# A minibinder along the strands of a glyoxalase-like domain

The starting design, a 66-residue minibinder, sat against a glyoxalase-like domain-containing protein from Mycobacteriales by pairing strand with strand.

Target sequence: MITEIRLQSNDGESTARFWSAIFNVPAEELGDGSWRITPAGGPTVVVDTARVWETISRYVDVTVAVDSGAPDRLRALGFEVSVDGSKAVDVNGCDNTVFLVQT

Starting binder sequence: GLPIEVPPGVDVVIIIEYDRETNILTVRVYIKVGDDRYLVVEVKDDLDEDDDPFTVNIVIPPSANQ

Modelled complex:
């Protein structure tokens, strides 16, 4: 099982809110300024803020199983979510497309 | 793109890094055995203007509790 994914983001707080909404789990800011999201039964997501060139992370696609509330949680935070709720983008952070698969 | 799939019974750590000085994106995949991590995949992509951008696909399946 994937136990941990570490990401770099142009805006670590934004990306932390993004993954927090995906998993419906509060993000925890760590002492070094990174963020951690620890879903039950899923991978721990660790986000570091790093100066990346424009949207370099768009070269990494992620597909994630989500509950039916995830698209609306993301929309409520102002993230871009496709009309059918199948895709979301954290434009100010990693700016990669995340595919949401409801189970 | 490069799909990353986890074999049954194996724990995996994925680390994605970008080096702004070299413009190289690195994806590293480790298998976790106890407290140790063993690098099993390393992919580097030069994000200069060229081409076909290399795409990595990560699939996070449903929790075992669902």
């Amino acid at each position: 099982m994937i136990t941990e994914i570490r990401l770099q983001s142009n805006d670590g707080e934004s990306t932390a809110r993004f993954w927090s909404a995906i998993f419906n789990v509060p993000a925890e800011e760590l002492g070094d300024g990174s963020w951690r999201i620890t879903p039950a039964g899923g991978p721990t997501v660790v986000v570091d803020t790093a100066r990346v060139w424009e949207t370099i992370s768009r070269y990494v696609d992620v597909t994630v199983a989500v509950d039916s509330g995830a698209p609306d949680r993301l929309r409520a935070l102002g993230f871009e979510v496709s009309v059918d709720g199948s895709k979301a983008v954290d434009v100010n952070g990693c700016d990669n497309t995340v595919f949401l698969v409801q189970t | 793109g490069l799909p990353i799939e986890v074999p049954p019974g194996v724990d995996v750590v994925i680390i994605i890094e970008y080096d702004r000085e070299t413009n190289i994106l690195t994806v590293r995949v480790y298998i976790k055995v106890g407290d140790d991590r063993y690098l099993v995949v390393e992919v580097k992509d030069d994000l200069d203007e060229d081409d076909d951008p290399f795409t990595v696909n990560i699939v996070i399946p449903p929790s075992a509790n669902q």

Binder strand 2 formed backbone hydrogen bonds along the target from Met1 to Gln8, and strand 5 did the same from Tyr59 to Ala65. Binder Tyr18 and Leu47 leaned on the region around the target helix bearing Ile56, while binder Ile60 lay among target Ile5, Trp19, Pro43, Val62 and Val64. All structures and outcomes here come from prediction, with no affinity measured.

## Charged residues at the interface

The binder was changed by Arg37His, and what followed was a predicted impairment of binding. Arg37, on strand 4, had formed a salt bridge with target Glu4. Histidine is shorter and mostly uncharged, so it probably could not sustain that pairing, although the mutant could not be placed reliably enough to tell.

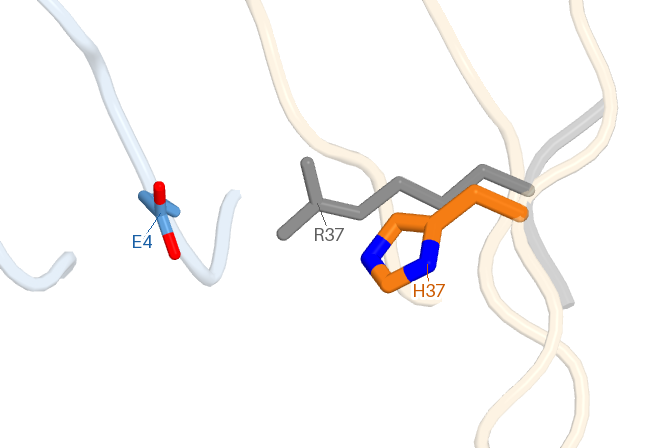
Binder Arg37His beside target Glu4, with the old side chain in gray, the new one in orange and target residues in blue. Here and below, any dashes link polar atoms that lie close in one sampled model; the text counts only contacts that most of the models share.

Ile15Lys gave what was expected to be a far poorer binder than the parent. Ile15, on strand 2, had rested against target Arg6, and no convincing arrangement emerged with lysine. Setting a positive charge beside that arginine may have disrupted the strand pairing.

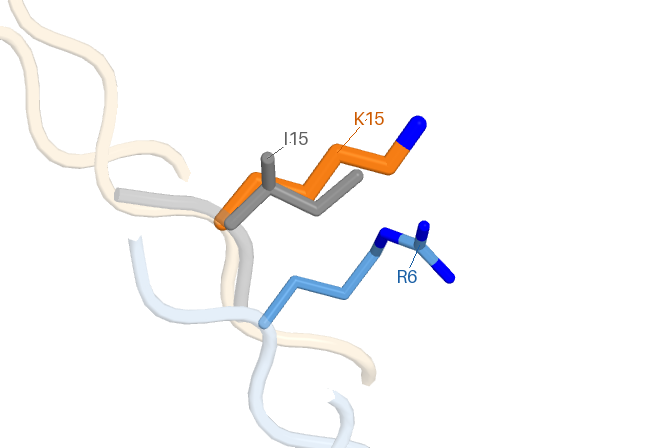
Binder Ile15Lys with target Arg6.

Incorporating Arg20Glu boosted the predicted affinity. Arg20, in the loop after strand 2, had pressed against the like-charged target Arg51. Glutamate formed a salt bridge there and a hydrogen bond to target Trp53, so relief of repulsion is a plausible explanation. Binder Tyr18 also shifted its packing from target Trp53 to Thr55. This mutant became the parent.

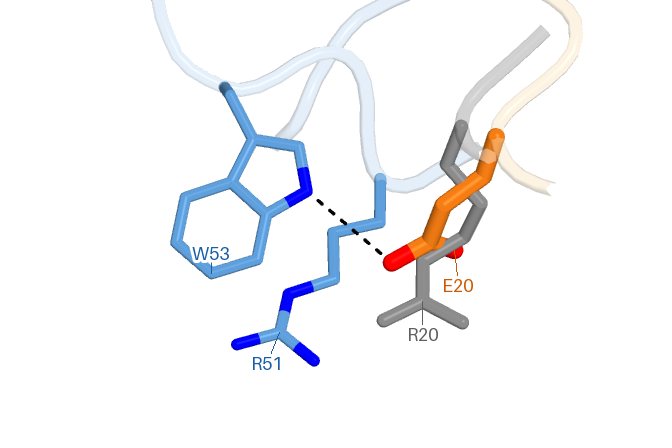
Binder Arg20Glu with target Arg51 and Trp53.

## Around the two ends of the target chain

Pro62Arg was predicted to weaken binding. Pro62, in the loop after strand 5, had fitted against target Ala65 and Thr103, which arginine only grazed. The compact, rigid ring probably suited these small residues better than a long, charged side chain.

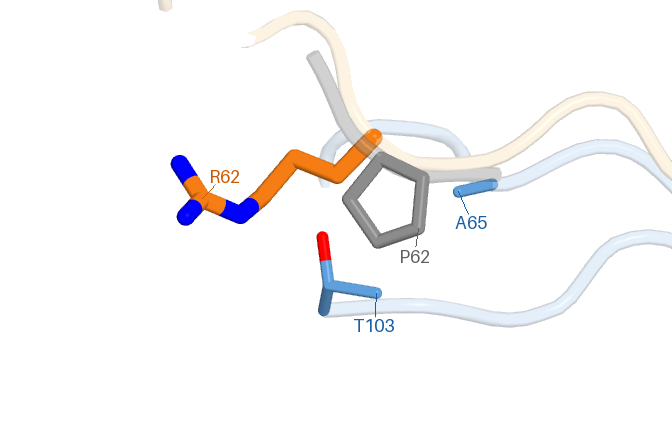
Binder Pro62Arg with target Ala65 and Thr103.

For Val6Ala, computed binding went up. In the binder's opening loop, valine had touched target Met1 and Ile2, whereas alanine reached only Met1. Farther away, binder Asp45 met target Tyr59, binder Val56 met target Val60, and binder Asn57 hydrogen-bonded to target Thr63. The local contacts do not explain the gain, though the smaller residue may have let the binder settle differently. Ala6 was carried forward with Glu20.

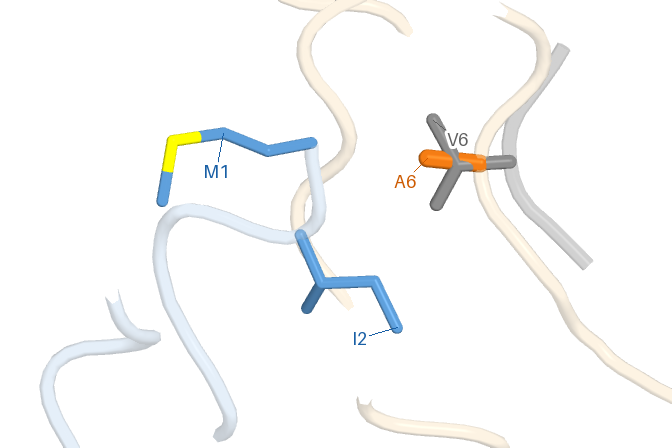
Binder Val6Ala with target Met1 and Ile2.

The replacement Val12His brought a severe impairment of modelled binding. Val12, on strand 2, had made backbone hydrogen bonds with target Met1 and Thr3 and lain against Ile2. The mutant docked differently, with histidine contacting and hydrogen-bonding to target Tyr59 instead. The larger, polar ring presumably fitted the original site badly.

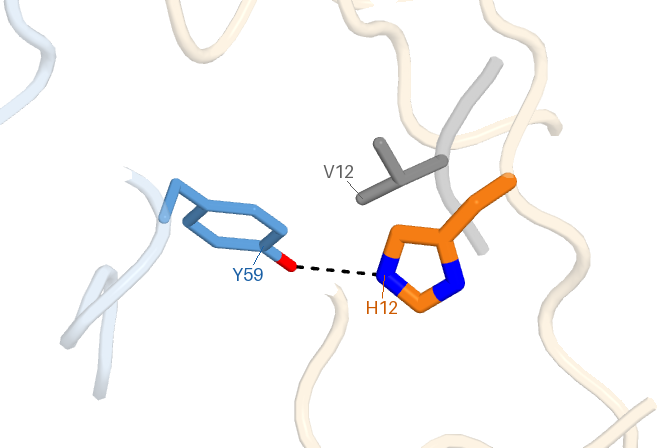
Binder Val12His with target Tyr59, the old binder superimposed on the new pose.

Pro62Arg, now on the Ala6 background, again gave a poorer predicted binder than the parent. Arginine kept the contact with target Thr103 but lost Ala65, and binder Val56 came away from target Val60. This supported a preference for proline over arginine here.

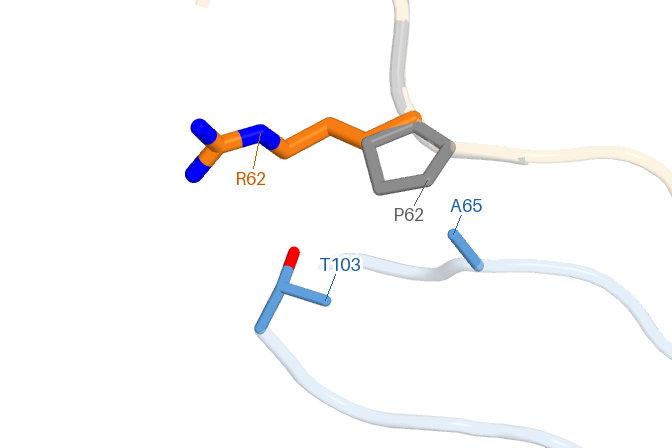
Binder Pro62Arg beside target Ala65 and Thr103.

Introducing Asp11Pro sharply reduced the computed affinity. Asp11, at the start of strand 2, had hydrogen-bonded to the backbone of target Met1 and rested on Thr3; proline hardly reached either. New backbone bonds appeared nearby, but binder Val12 lost target Ile2, and binder Asp45 and Thr55 lost target Tyr59. Proline, with its constrained backbone and no amide hydrogen, may have distorted the strand.

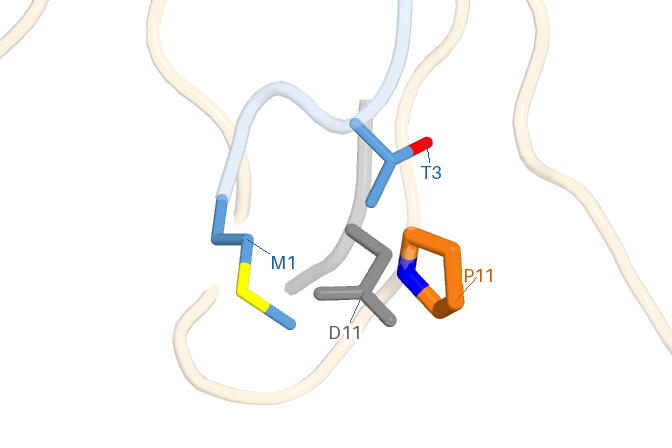
Binder Asp11Pro with target Met1 and Thr3.

## The binder's tail

In the calculations, Gln66Ile left binding essentially unchanged. Neither side chain made a lasting contact with the target from the binder's C-terminus, so the added hydrophobic surface apparently had nothing to engage. The parent kept Gln66.

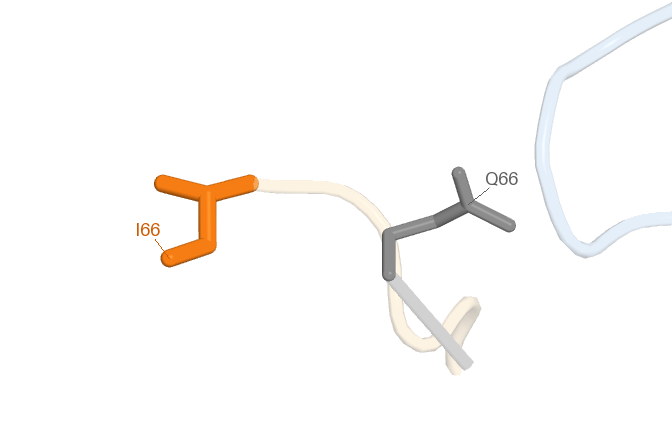
Binder Gln66Ile, the old binder superimposed on the new pose, with no target residue near enough to draw.

With Ser63Asp, predicted binding stayed about flat. Serine had touched target Gly41 and hydrogen-bonded to its backbone. Aspartate kept the contact without the bond, suggesting that the bond contributed little. The replacement was not retained.

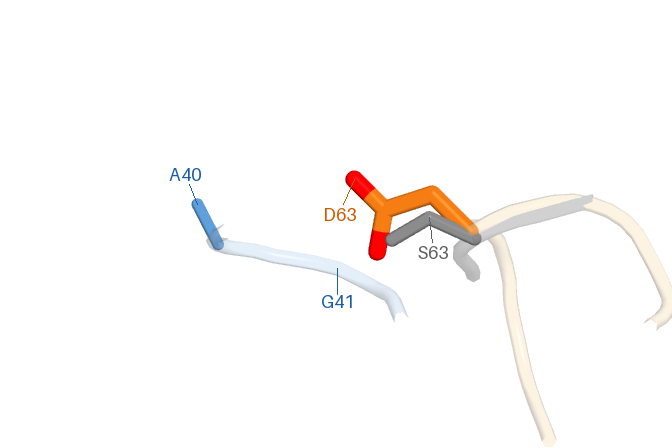
Binder Ser63Asp with target Ala40 and Gly41.

## The hydrophobic cluster and the helix face

The binder was altered by Ile60Tyr, and modelled binding suffered. Ile60, on strand 5, had nestled in the target's nonpolar cluster around Trp19 while its backbone paired with target Thr63 and Ala65. The mutant adopted another pose, in which tyrosine had no stable partner. Its bulky ring and hydroxyl were probably hard to accommodate.

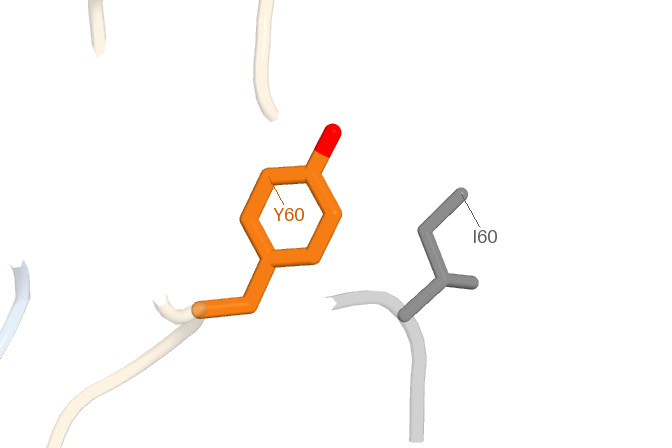
Binder Ile60Tyr, the old binder overlaid on the new pose, with no target residue in drawing range.

Ile16Asn made for a much poorer binder than the parent in the prediction. Ile16, on strand 2, had paired its backbone with target Arg6 and laid its side chain on Val60. The binder moved to a different position, leaving asparagine without consistent contact. A polar amide likely suited neither the nonpolar surface nor the strand.

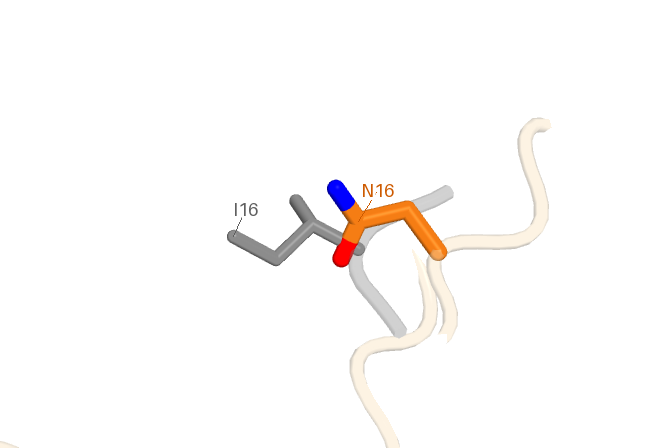
Binder Ile16Asn, the old binder overlaid on the new pose, with no target residue close enough to show.

Incorporating Asp45Tyr and Ser63Pro together raised the expected affinity. On strand 4, Tyr45 lay against target Tyr59 as aspartate had, while Pro63 stayed on target Gly41 without serine's hydrogen bond. Binder Ile16 moved from target Val60 to Ile56, and binder Leu25 gained target Thr55 and Ile56. Aromatic packing against the helix or a stiffer tail could have helped, but neither replacement was tested alone. Both entered the parent.

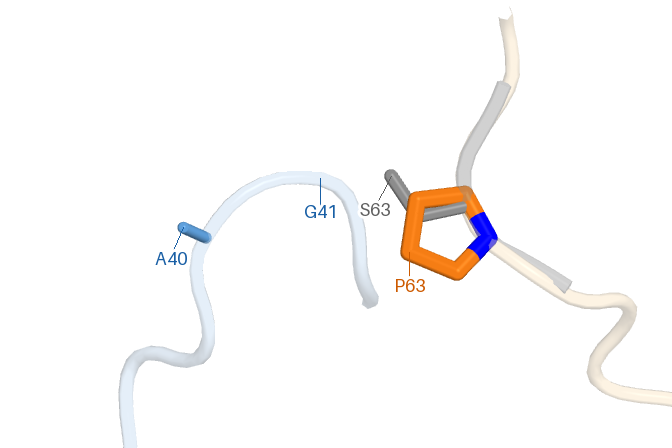
Binder Ser63Pro with target Ala40 and Gly41.

Ile60Ser was predicted to weaken binding greatly. Where isoleucine had engaged target Ile5, Trp19, Pro43, Val62 and Val64, the serine mutant yielded no trustworthy placement. Serine was presumably too small and polar. Taken with tyrosine, it suggested that this site selects for both size and hydrophobicity.

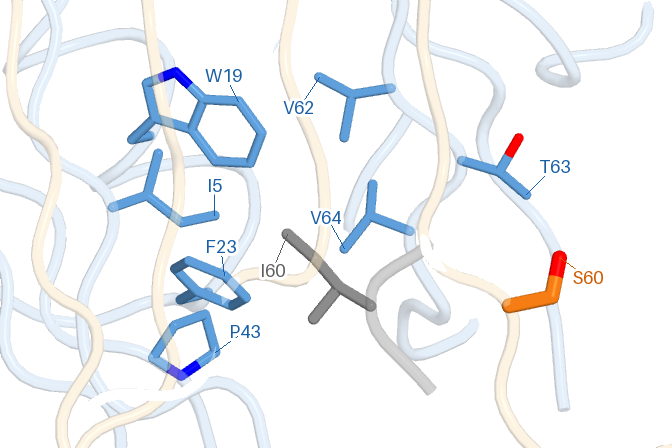
Binder Ile60Ser, overlaid on the parent's pose, with target Ile5, Trp19, Phe23, Pro43, Val62, Thr63 and Val64.

For Pro53Gln, computed binding was roughly level. Pro53, in the loop before strand 5, had touched target Tyr59, whereas glutamine found no regular partner. The salt bridge from binder Glu20 to target Arg51 also disappeared, hinting that removing the earlier repulsion mattered more than forming the bridge. Pro53 stayed.

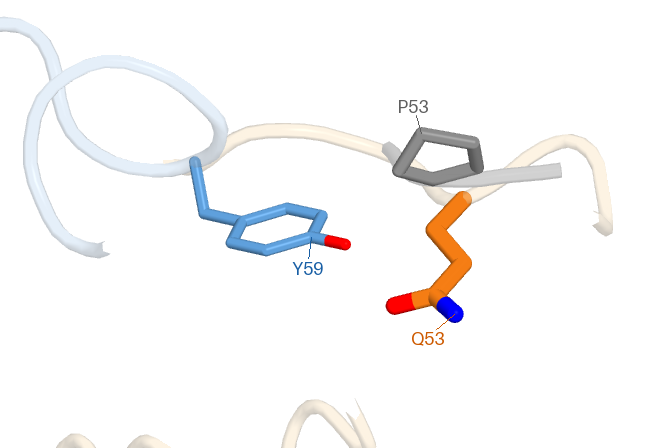
Binder Pro53Gln with target Tyr59.

The binder was changed by Tyr18Arg and Pro63Asp, and a large predicted loss of binding followed. Tyr18, on strand 2, had contacted target Val52 and Thr55 and made a backbone hydrogen bond to Gln8; Pro63 had touched target Gly41. The pose shifted, neither new residue held a contact, and binder Ile16, Glu20 and Leu25 lost interactions too. Aspartate at 63 had been tolerated in an earlier parent, so suspicion falls on placing arginine near target Arg51, but the two effects were not separated.

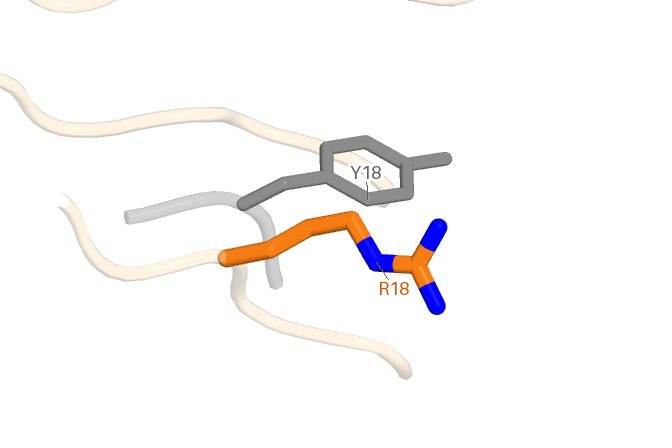
Binder Tyr18Arg, the old binder superimposed on the new pose, with no target residue near enough to draw.

## The whole interface

The best design carried Val6Ala, Arg20Glu, Asp45Tyr and Ser63Pro, and was predicted to bind far better than the start.

Its sequence: GLPIEAPPGVDVVIIIEYDEETNILTVRVYIKVGDDRYLVVEVKYDLDEDDDPFTVNIVIPPPANQ

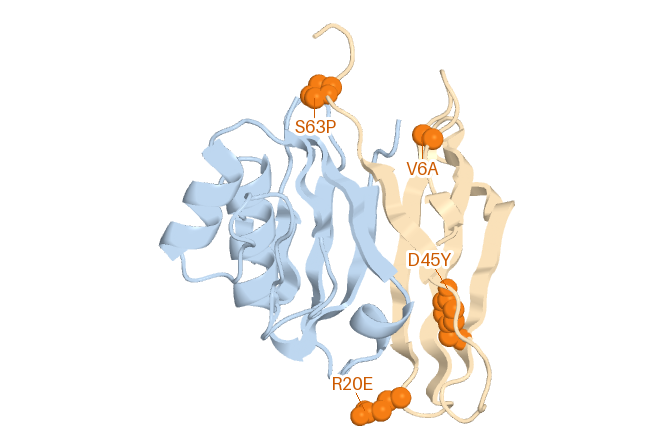
The final complex, with the target in pale blue, the binder in pale orange and side chains that differ from the start as orange spheres.

The predictions favored a binder anchored by backbone pairing through strands 2 and 5, with nonpolar, beta-branched side chains at Val12, Ile15, Ile16 and Ile60. They also favored complementary charges, with binder Arg37 facing target Glu4 and binder Glu20 facing target Arg51. Around that core, the preferred binder had a small Ala6, a hydrogen-bonding Asp11 and a compact Pro62. Tyr18 and Tyr45 against the target helix, and Pro63 in the tail, were supported only by paired replacements, while binder positions 53 and 66 tolerated the changes tried.

The models argued against positive charge beside target Arg6 or Arg51, proline at the start of strand 2, arginine at binder position 62, and polar or oversized side chains at the hydrophobic strand positions.